# Mutations in a nanobody designed against an SMI1/KNR4 family protein

Target, an SMI1/KNR4 family protein from Gammaproteobacteria: MAQPKIFALHKLTFNDSYPGLDATIIESMLPSKFKGREHFINFYSRYNGGYFDGGAFIYRDLFYKITTRDPNLFEIESFHYIETPGILQHPRHLSITEVINNKKISYPRNPELFQNNIPFAGNCGDNDFWLDTVTGSVKYTAMEDDIGPNNAILVAPSFLDFYTQIQGSRRN

Starting nanobody (VHH): QLQLVESGGGLVQAGGSMRLSCAASRNIGINITGWHRQAPGKQRELVAKIGPIAIEYADSVKGRFTISRDNTKNTVYLQMNSLKVEDTAVYYCAATDYEDARTYWGQGTQVTVSS

Modelled complex:
């Protein structure tokens, strides 16, 4: 399957996935339990990262009451891949490990973020979507002077909720 | 085969600190590695693990123990602070080899915390 069926239904074009990983390997990489853990494993066992040609985004107001000052639209460029031996470097997107290492160097003041969150997706503004491995929610951090729990924005209650609601065409 | 060698164990007073090391015989930089322990009369339990995308700690050691990895030395560390008598156990290094999906274990190192 070239992409998830839900992505095609939502008018997305998701390309350049590496082959899915053995589910047992993915399981060993994650904390033992959190909400939606099985959905992250299932996704990466079929699609190890990928890139949205033609654009992708998600609306926050599907899940959360927001104000006129809150950002509602988040653009998504790619899902970061899990690096394994033998994976050739992909020119268009990063591995999760690369993102973790780059963010730790650029934003060293909040090490707790990296202990309990996985940066699994991003956009062209060097902003990232994080899977919270305590709550199972998806959060968003914009490029700022400091990246940490206090400036993370709730996007979706779970990994499943997040990826099934990504859209390729705007409302109206 | 992947070989793991623990070092750094021994006797320490309660409230003290100790650092365990686990040297791998080859590059394991993207593999899952971690520490387990087995106290007398108890089952082996996870203490901490570190992988390419996440870190996990047992609740009993959060805030006191820190796992880290030096990929250039193929070595995983466990820094243990504020040690308690209850931390007394044999500590085992474990690594899951990505290539064969097997978990390999070291021989163990004794940590004894005296009051």
């Amino acid at each position: 399957m070239a992409q998830p069926k839900i992505f095609a239904l939502h008018k997305l074009t998701f390309n350049d996935s590496y082959p899915g990983l053995d589910a047992t390997i993915i399981e060993s990489m994650l904390p033992s339990k959190f909400k939606g853990r099985e959905h992250f494993i299932n996704f990466y066992s079929r699609y190890n990262g990928g890139y949205f040609d033609g654009g992708a985004f998600i609306y926050r107001d599907l899940f959360y009451k927001i104000t006129t000052r809150d950002p509602n639209l988040f653009e998504i460029e790619s899902f970061h891949y899990i690096e394994t031996p033998g994976i050739l470097q992909h020119p268009r997107h990063l591995s999760i490990t690369e993102v973790i290492n780059n963010k730790k160097i650029s934003y060293p003041r909040n090490p707790e973020l990296f202990q309990n969150n996985i940066p699994f997706a991003g956009n062209c503004g060097d902003n990232d979507f994080w899977l919270d491995t305590v709550t199972g929610s998806v959060k968003y951090t914009a490029m700022e002077d400091d990246i940490g729990p206090n400036n993370a924005i709730l996007v979706a209650p779970s990994f499943l909720d997040f990826y099934t609601q990504i859209q390729g065409s705007r409302r109206n | 085969q992947l070989q793991l060698v623990e070092s750094g164990g021994g006797l320490v007073q309660a409230g003290g600190s100790m650092r365990l090391s686990c040297a791998a015989s080859r590059n394991i930089g993207i593999n899952i590695t971690g520490w387990h322990r087995q106290a007398p009369g108890k089952q082996r339990e996870l203490v901490a693990k570190i992988g390419p995308i996440a870190i996990e700690y047992a609740d009993s050691v959060k805030g006191r123990f820190t796992i880290s990895r030096d990929n250039t030395k193929n070595t995983v560390y466990l820094q243990m602070n504020s040690l308690k008598v209850e931390d007394t156990a044999v500590y085992y290094c474990a690594a899951t080899d990505y290539e064969d999906a097997r978990t390999y274990w070291g021989q163990g190192t004794q940590v004894t915390v005296s009051s």

Each chain is numbered sequentially, without an antibody numbering scheme. The site includes helical target residues I25, S28 and M29, the adjoining L30–S32 loop, and a second loop bearing T84 and P85. All three binder CDRs touch it.

Nothing here is measured: structures and binding effects alike come from computational prediction. Each round mutates the parent, the best design so far.

## Round 1: I32->M/E56->Q

The I32->M/E56->Q variant is predicted to bind about as tightly as the parent, which is retained. Methionine keeps isoleucine's contacts with target S28 and M29. Glutamine still touches target P31 but loses glutamate's hydrogen bonds to S32, suggesting that these are dispensable here or offset by other changes.

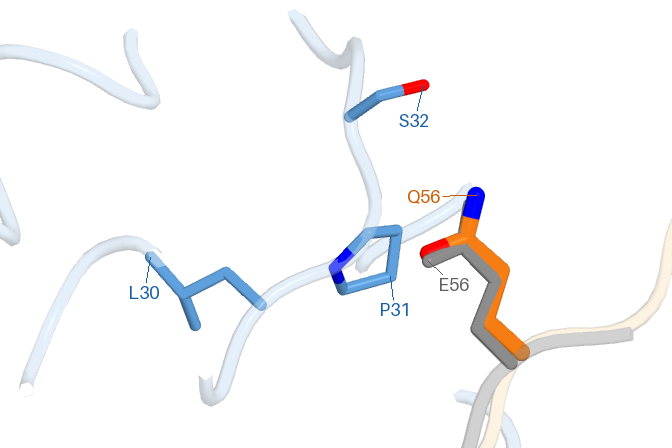
E56->Q beside target L30, P31 and S32, with the old side chain gray, the new one orange and target residues blue. In every panel, a dashed line is a polar contact in that particular model; a bond that most other predictions lack is treated as absent in the text.

## Round 2: I53->V

The I53->V mutation compromises predicted affinity. In CDR2, I53 rests in a hydrophobic patch formed by target M29, F40, I96 and I118, whereas the variant cannot be placed reliably. Valine, one carbon smaller, may be too short to fill the patch.

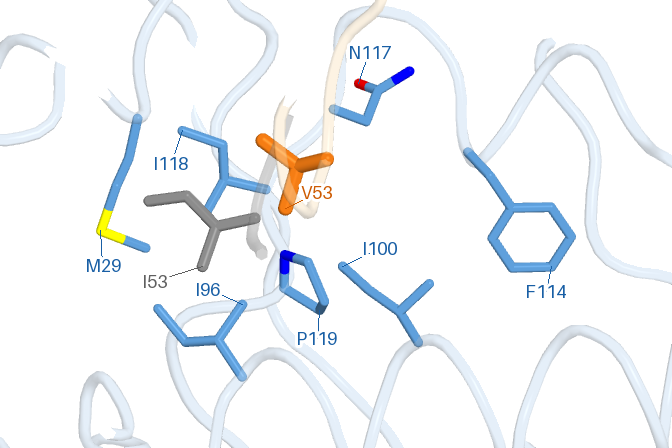
I53->V near target M29, I96 and I118.

## Round 3: K49->N

Of the parent and the K49->N variant, the better predicted binder is the parent. Its K49, in CDR2, donates hydrogen bonds to the target backbone at S28 and L30. The variant has no dependable binding geometry, perhaps because asparagine cannot reach those carbonyls.

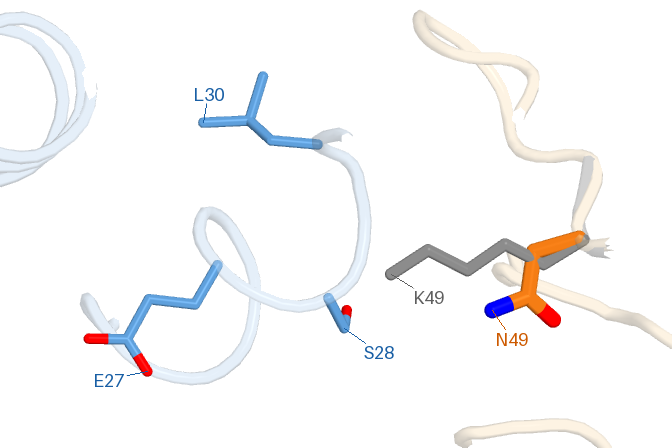
K49->N laid onto the parent's pose, with target E27, S28 and L30.

## Round 4: K49->Q/I53->W

Following K49->Q/I53->W, modelled binding is reduced, and the nanobody's placement is uncertain. Glutamine lacks the charged amine that bonds to the target backbone, and tryptophan may crowd the patch around target M29. Either could be responsible.

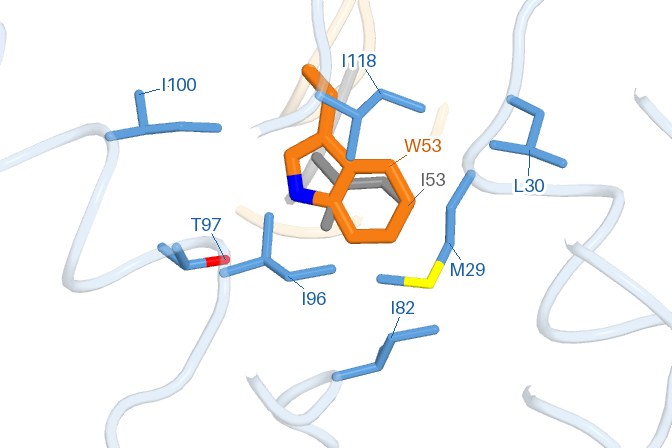
I53->W among target M29, I82, I96 and I118.

## Round 5: T96->V/Y98->L

Think of T96->V/Y98->L as a large upgrade to predicted binding; this variant becomes the parent. In CDR3, T96 only grazes target I25, whereas V96 lies against target T24, I25 and S28. L98 keeps tyrosine's contacts with target I25 and P85 but gives up T84. Two nonpolar aliphatic side chains plausibly suit this helix face, though their contributions cannot be separated.

The nanobody also shifts. Binder N31 and T33 engage target S28, and binder K49 bonds to the backbone of target E27. Binder I30 leaves target T84 and P85, and binder I32 leaves target S28.

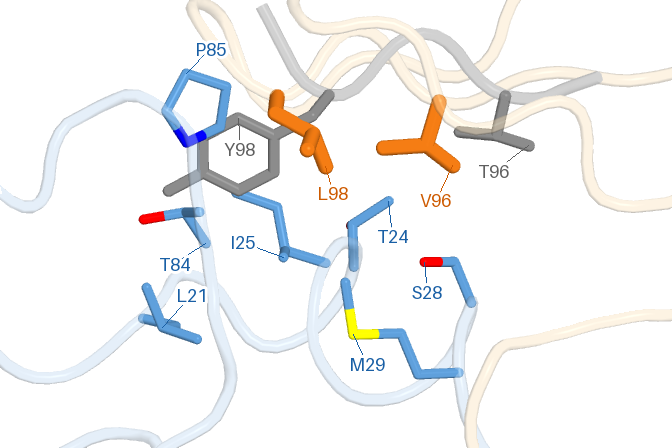
T96->V/Y98->L with target T24, I25, S28 and P85.

## Round 6: I53->T/A101->V

With I53->T/A101->V, the result is a far looser predicted binder than the parent, with no well-defined complex. In the parent, I53 touches target I118, and A101 touches target D22 and I25. Threonine may be too small and polar for its patch, while valine may be too bulky in alanine's place.

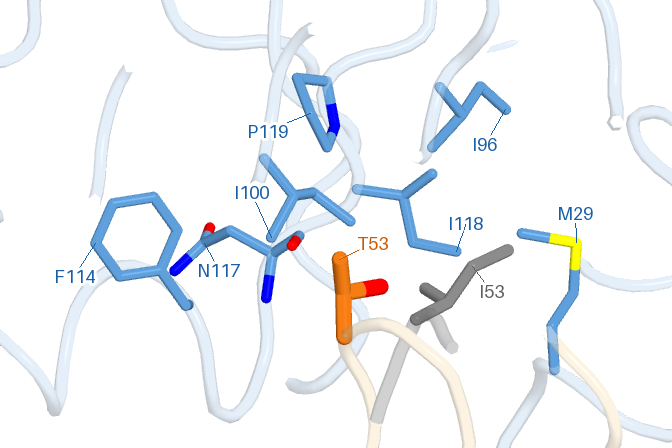
I53->T near target M29, I96 and I118.

## Round 7: V96->I

The V96->I mutation weakens expected affinity. Valine fits against target T24, I25 and S28, but isoleucine only brushes S28, and the nanobody moves, losing the hydrogen bonds gained in round 5. The space beside this helix may not accommodate another carbon.

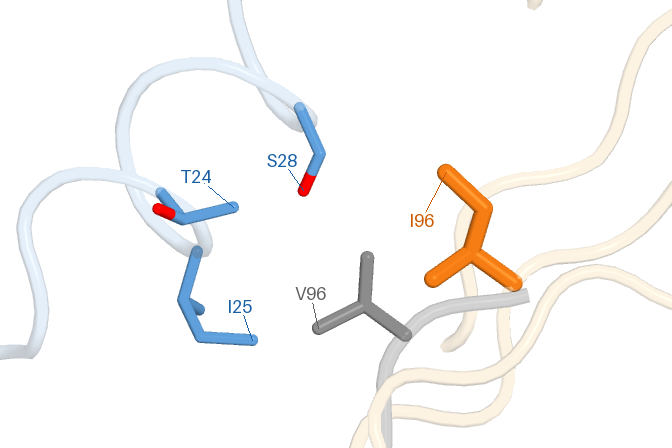
V96->I facing target T24, I25 and S28.

## Round 8: N31->W/K49->N

Between the parent and N31->W/K49->N, the prediction favors the parent by far. Binder N31 hydrogen-bonds to target S28, and binder K49 to the target backbone at E27 and L30. Replacing both leaves no reliable docking. K49->N is harmful alone in round 3, so tryptophan's share is unclear.

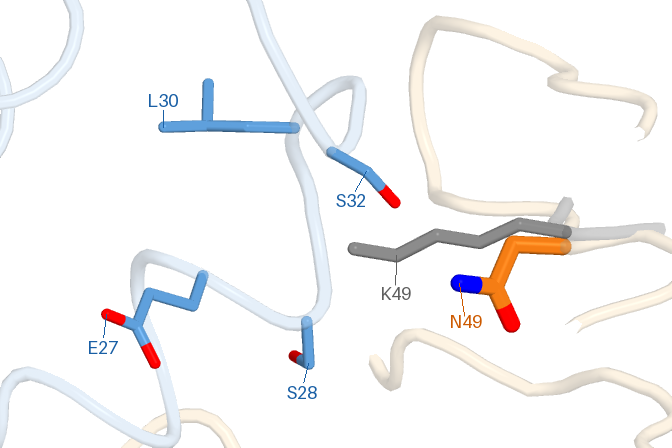
K49->N superimposed on the parent's pose, near target E27, S28 and L30.

## Round 9: T33->H/E56->Q

After T33->H/E56->Q, computed binding is sharply reduced. Histidine loses threonine's contact with target S28. Glutamine keeps a hydrogen bond to target S32 but not the one to its backbone, and the nanobody shifts. Since E56->Q is tolerated in round 1, the bulky histidine is the likelier cause, although that round has a different parent and partner mutation.

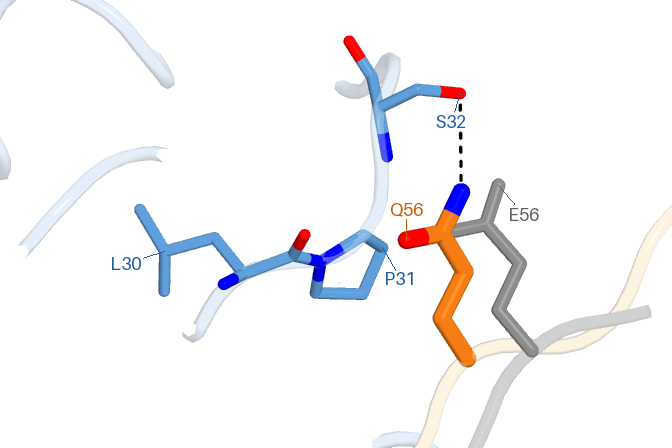
E56->Q beside target L30, P31 and S32.

## Round 10: T33->V/E99->D

T33->V/E99->D amounts to a downgrade in predicted binding. Aspartate settles against target P85, which glutamate only skims, but valine loses threonine's contact with target S28, and binder N31 loses its hydrogen bond there. As valine and threonine are similar in shape, the missing hydroxyl may matter.

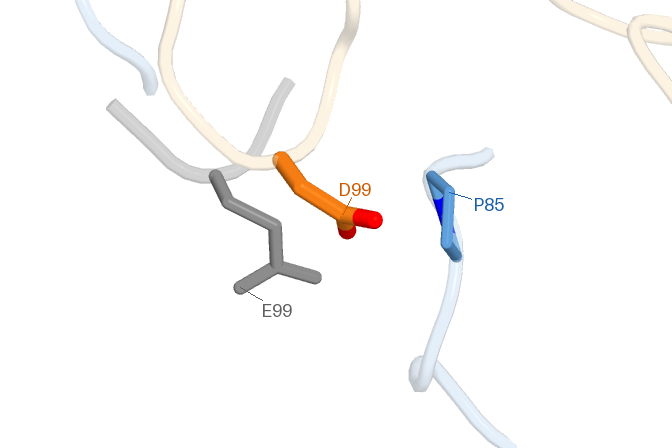
E99->D beside target P85.

## Round 11: T33->S/E56->Y

The T33->S/E56->Y variant is expected to bind much more loosely than the parent, and its orientation is unresolved. Serine removes a methyl group from the residue touching target S28, while tyrosine puts a large ring in place of the carboxylate bonded to target S32. Both changes could contribute.

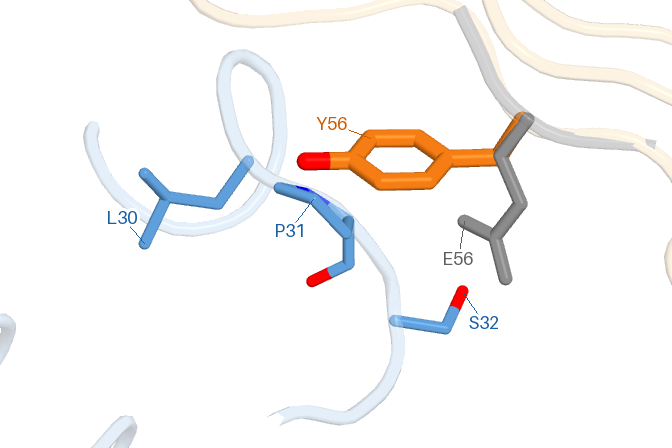
E56->Y laid onto the parent's pose, with target L30, P31 and S32.

## Round 12: I32->P/I53->L

The I32->P/I53->L pair boosts predicted affinity and is carried forward. In CDR1, I32 has no persistent contact in the parent, whereas proline meets target S28 and M29. Binder I53 touches only target I118, but leucine also reaches target M29, I82 and I96.

Binder K49 returns from the backbone of target E27 to that of S28, while binder N31 and T33 release target S28. Better burial of target M29, which binder L98 now touches too, may explain the pair's gain.

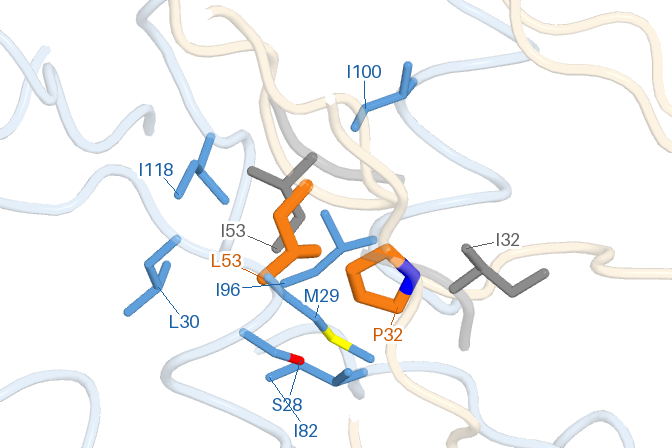
I32->P/I53->L with target S28, M29, I82, I96 and I118.

## Round 13: K49->S/Y57->S

Of the new parent and K49->S/Y57->S, the parent is the stronger modelled binder. Binder S49 loses lysine's hydrogen bonds to the target backbone at S28 and L30, while binder position 57 makes no lasting contact before or after. Lost reach at position 49 is the simplest inference, as in round 3.

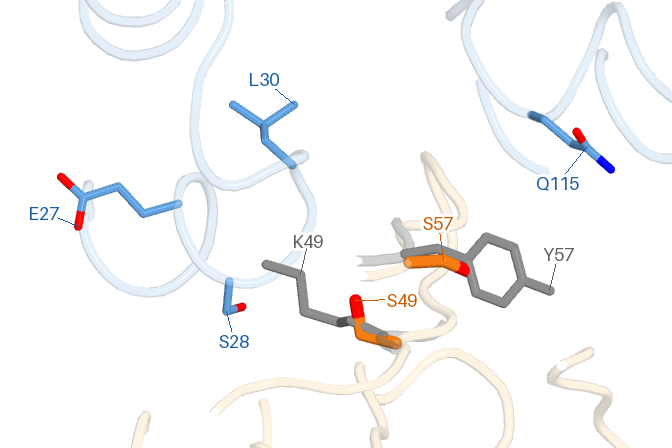
K49->S/Y57->S with target E27, S28, L30 and Q115.

## Round 14: P52->N/L53->F

Following P52->N/L53->F, predicted binding declines. Asparagine gives up proline's contact with target M29 and only grazes target T97 and I100. Phenylalanine keeps leucine's partners and adds target L30 and I100, so wider contact does not ensure improvement. Losing the rigid proline, or crowding by the aromatic ring, may outweigh it.

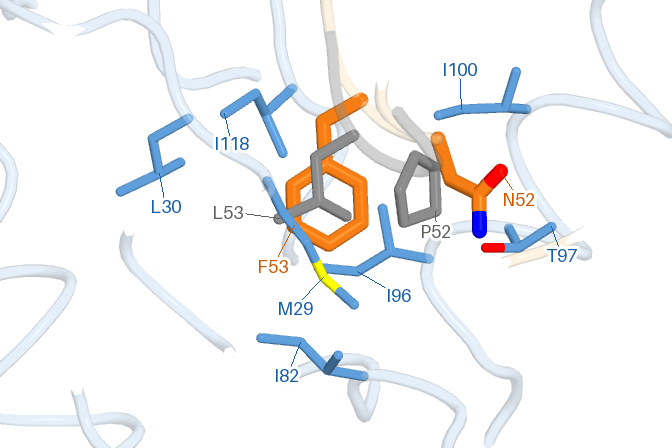
P52->N/L53->F among target M29, L30, I96, T97 and I100.

## Round 15: L53->G/Y57->P

Think of L53->G/Y57->P as a severe downgrade to expected binding, with no trustworthy model of the complex. Glycine removes the side chain lodged among target M29, I82, I96 and I118, and proline may additionally distort the CDR2 backbone.

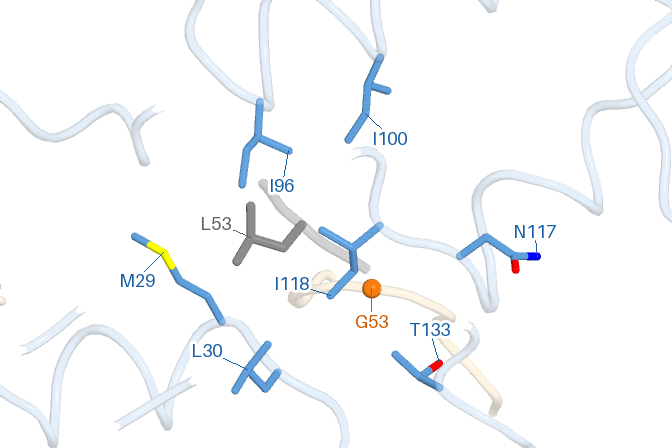
L53->G overlaid on the parent's pose, near target M29, I96 and I118.

## Round 16: G29->R

With G29->R, the result is a tighter predicted binder, which replaces the parent. Glycine makes no stable target contact, whereas arginine extends from CDR1 to form a salt bridge with target E83. Binder I30 also gains contact with target T84. The gain belongs to this single mutation and probably reflects the charge pairing.

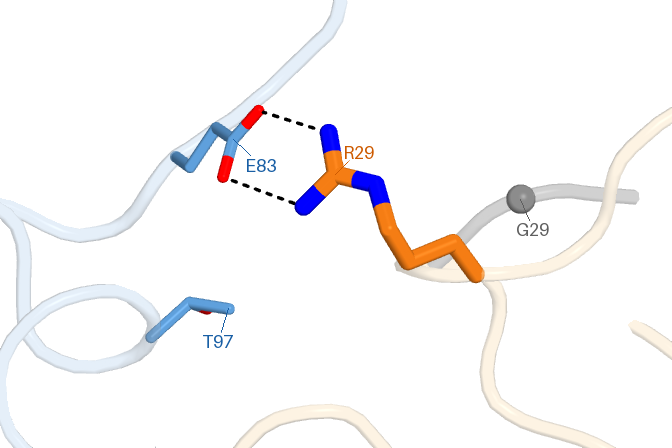
G29->R with target E83 and T97.

## Round 17: R29->Q/P32->D

The R29->Q/P32->D pair greatly compromises computed affinity. Neutral glutamine loses the salt bridge to target E83 and only brushes target N101. Aspartate keeps proline's contact with target S28 but not M29, whose nonpolar side chain is probably a poor neighbor for a carboxylate.

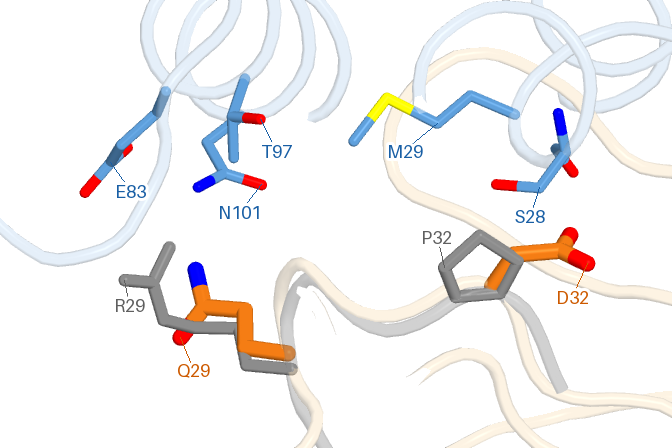
R29->Q/P32->D with target S28, M29, E83 and N101.

## Final design: G29->R/I32->P/I53->L/T96->V/Y98->L

The best design is the round 16 variant, which is predicted to bind far better than the starting nanobody, with a confidently modelled interface.

Final sequence: QLQLVESGGGLVQAGGSMRLSCAASRNIRINPTGWHRQAPGKQRELVAKIGPLAIEYADSVKGRFTISRDNTKNTVYLQMNSLKVEDTAVYYCAAVDLEDARTYWGQGTQVTVSS

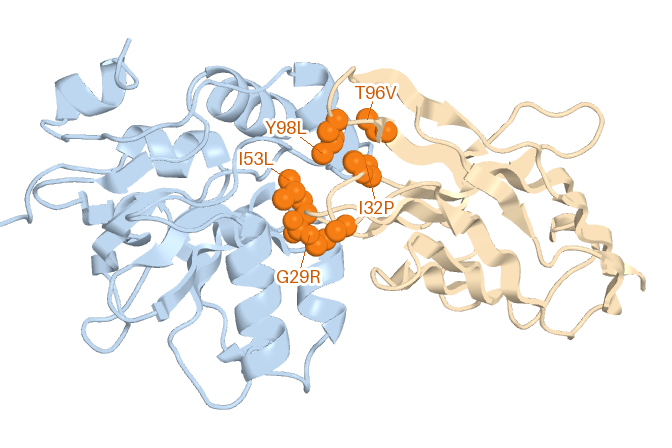
The final complex, with the target pale blue, the binder pale orange and side chains that differ from the start as orange spheres.

## What the predictions favor

The predictions favor a close aliphatic fit around target I25 and M29. Binder L53 occupies the patch of target M29, I82, I96 and I118, while binder P32 and P52 flank target M29. In CDR3, V96 meets target S28, and L98 spans target I25, M29 and P85. Support for binder P32 with L53, and V96 with L98, comes from paired mutations.

Around this core, the favored polar side chains are long: arginine at binder position 29 for target E83, and lysine at 49 for the target backbone at S28 and L30. Binder E56 hydrogen-bonds to target S32, though glutamine is tolerated in one setting, and binder I55 pairs backbone to backbone with target Q115.

On the binder, single mutations argue against shortening the side chains at 49 or 53 and against enlarging V96. Paired mutations argue, less directly, against aromatic or polar residues at 53, an acidic residue at 32, and replacing T33 or P52.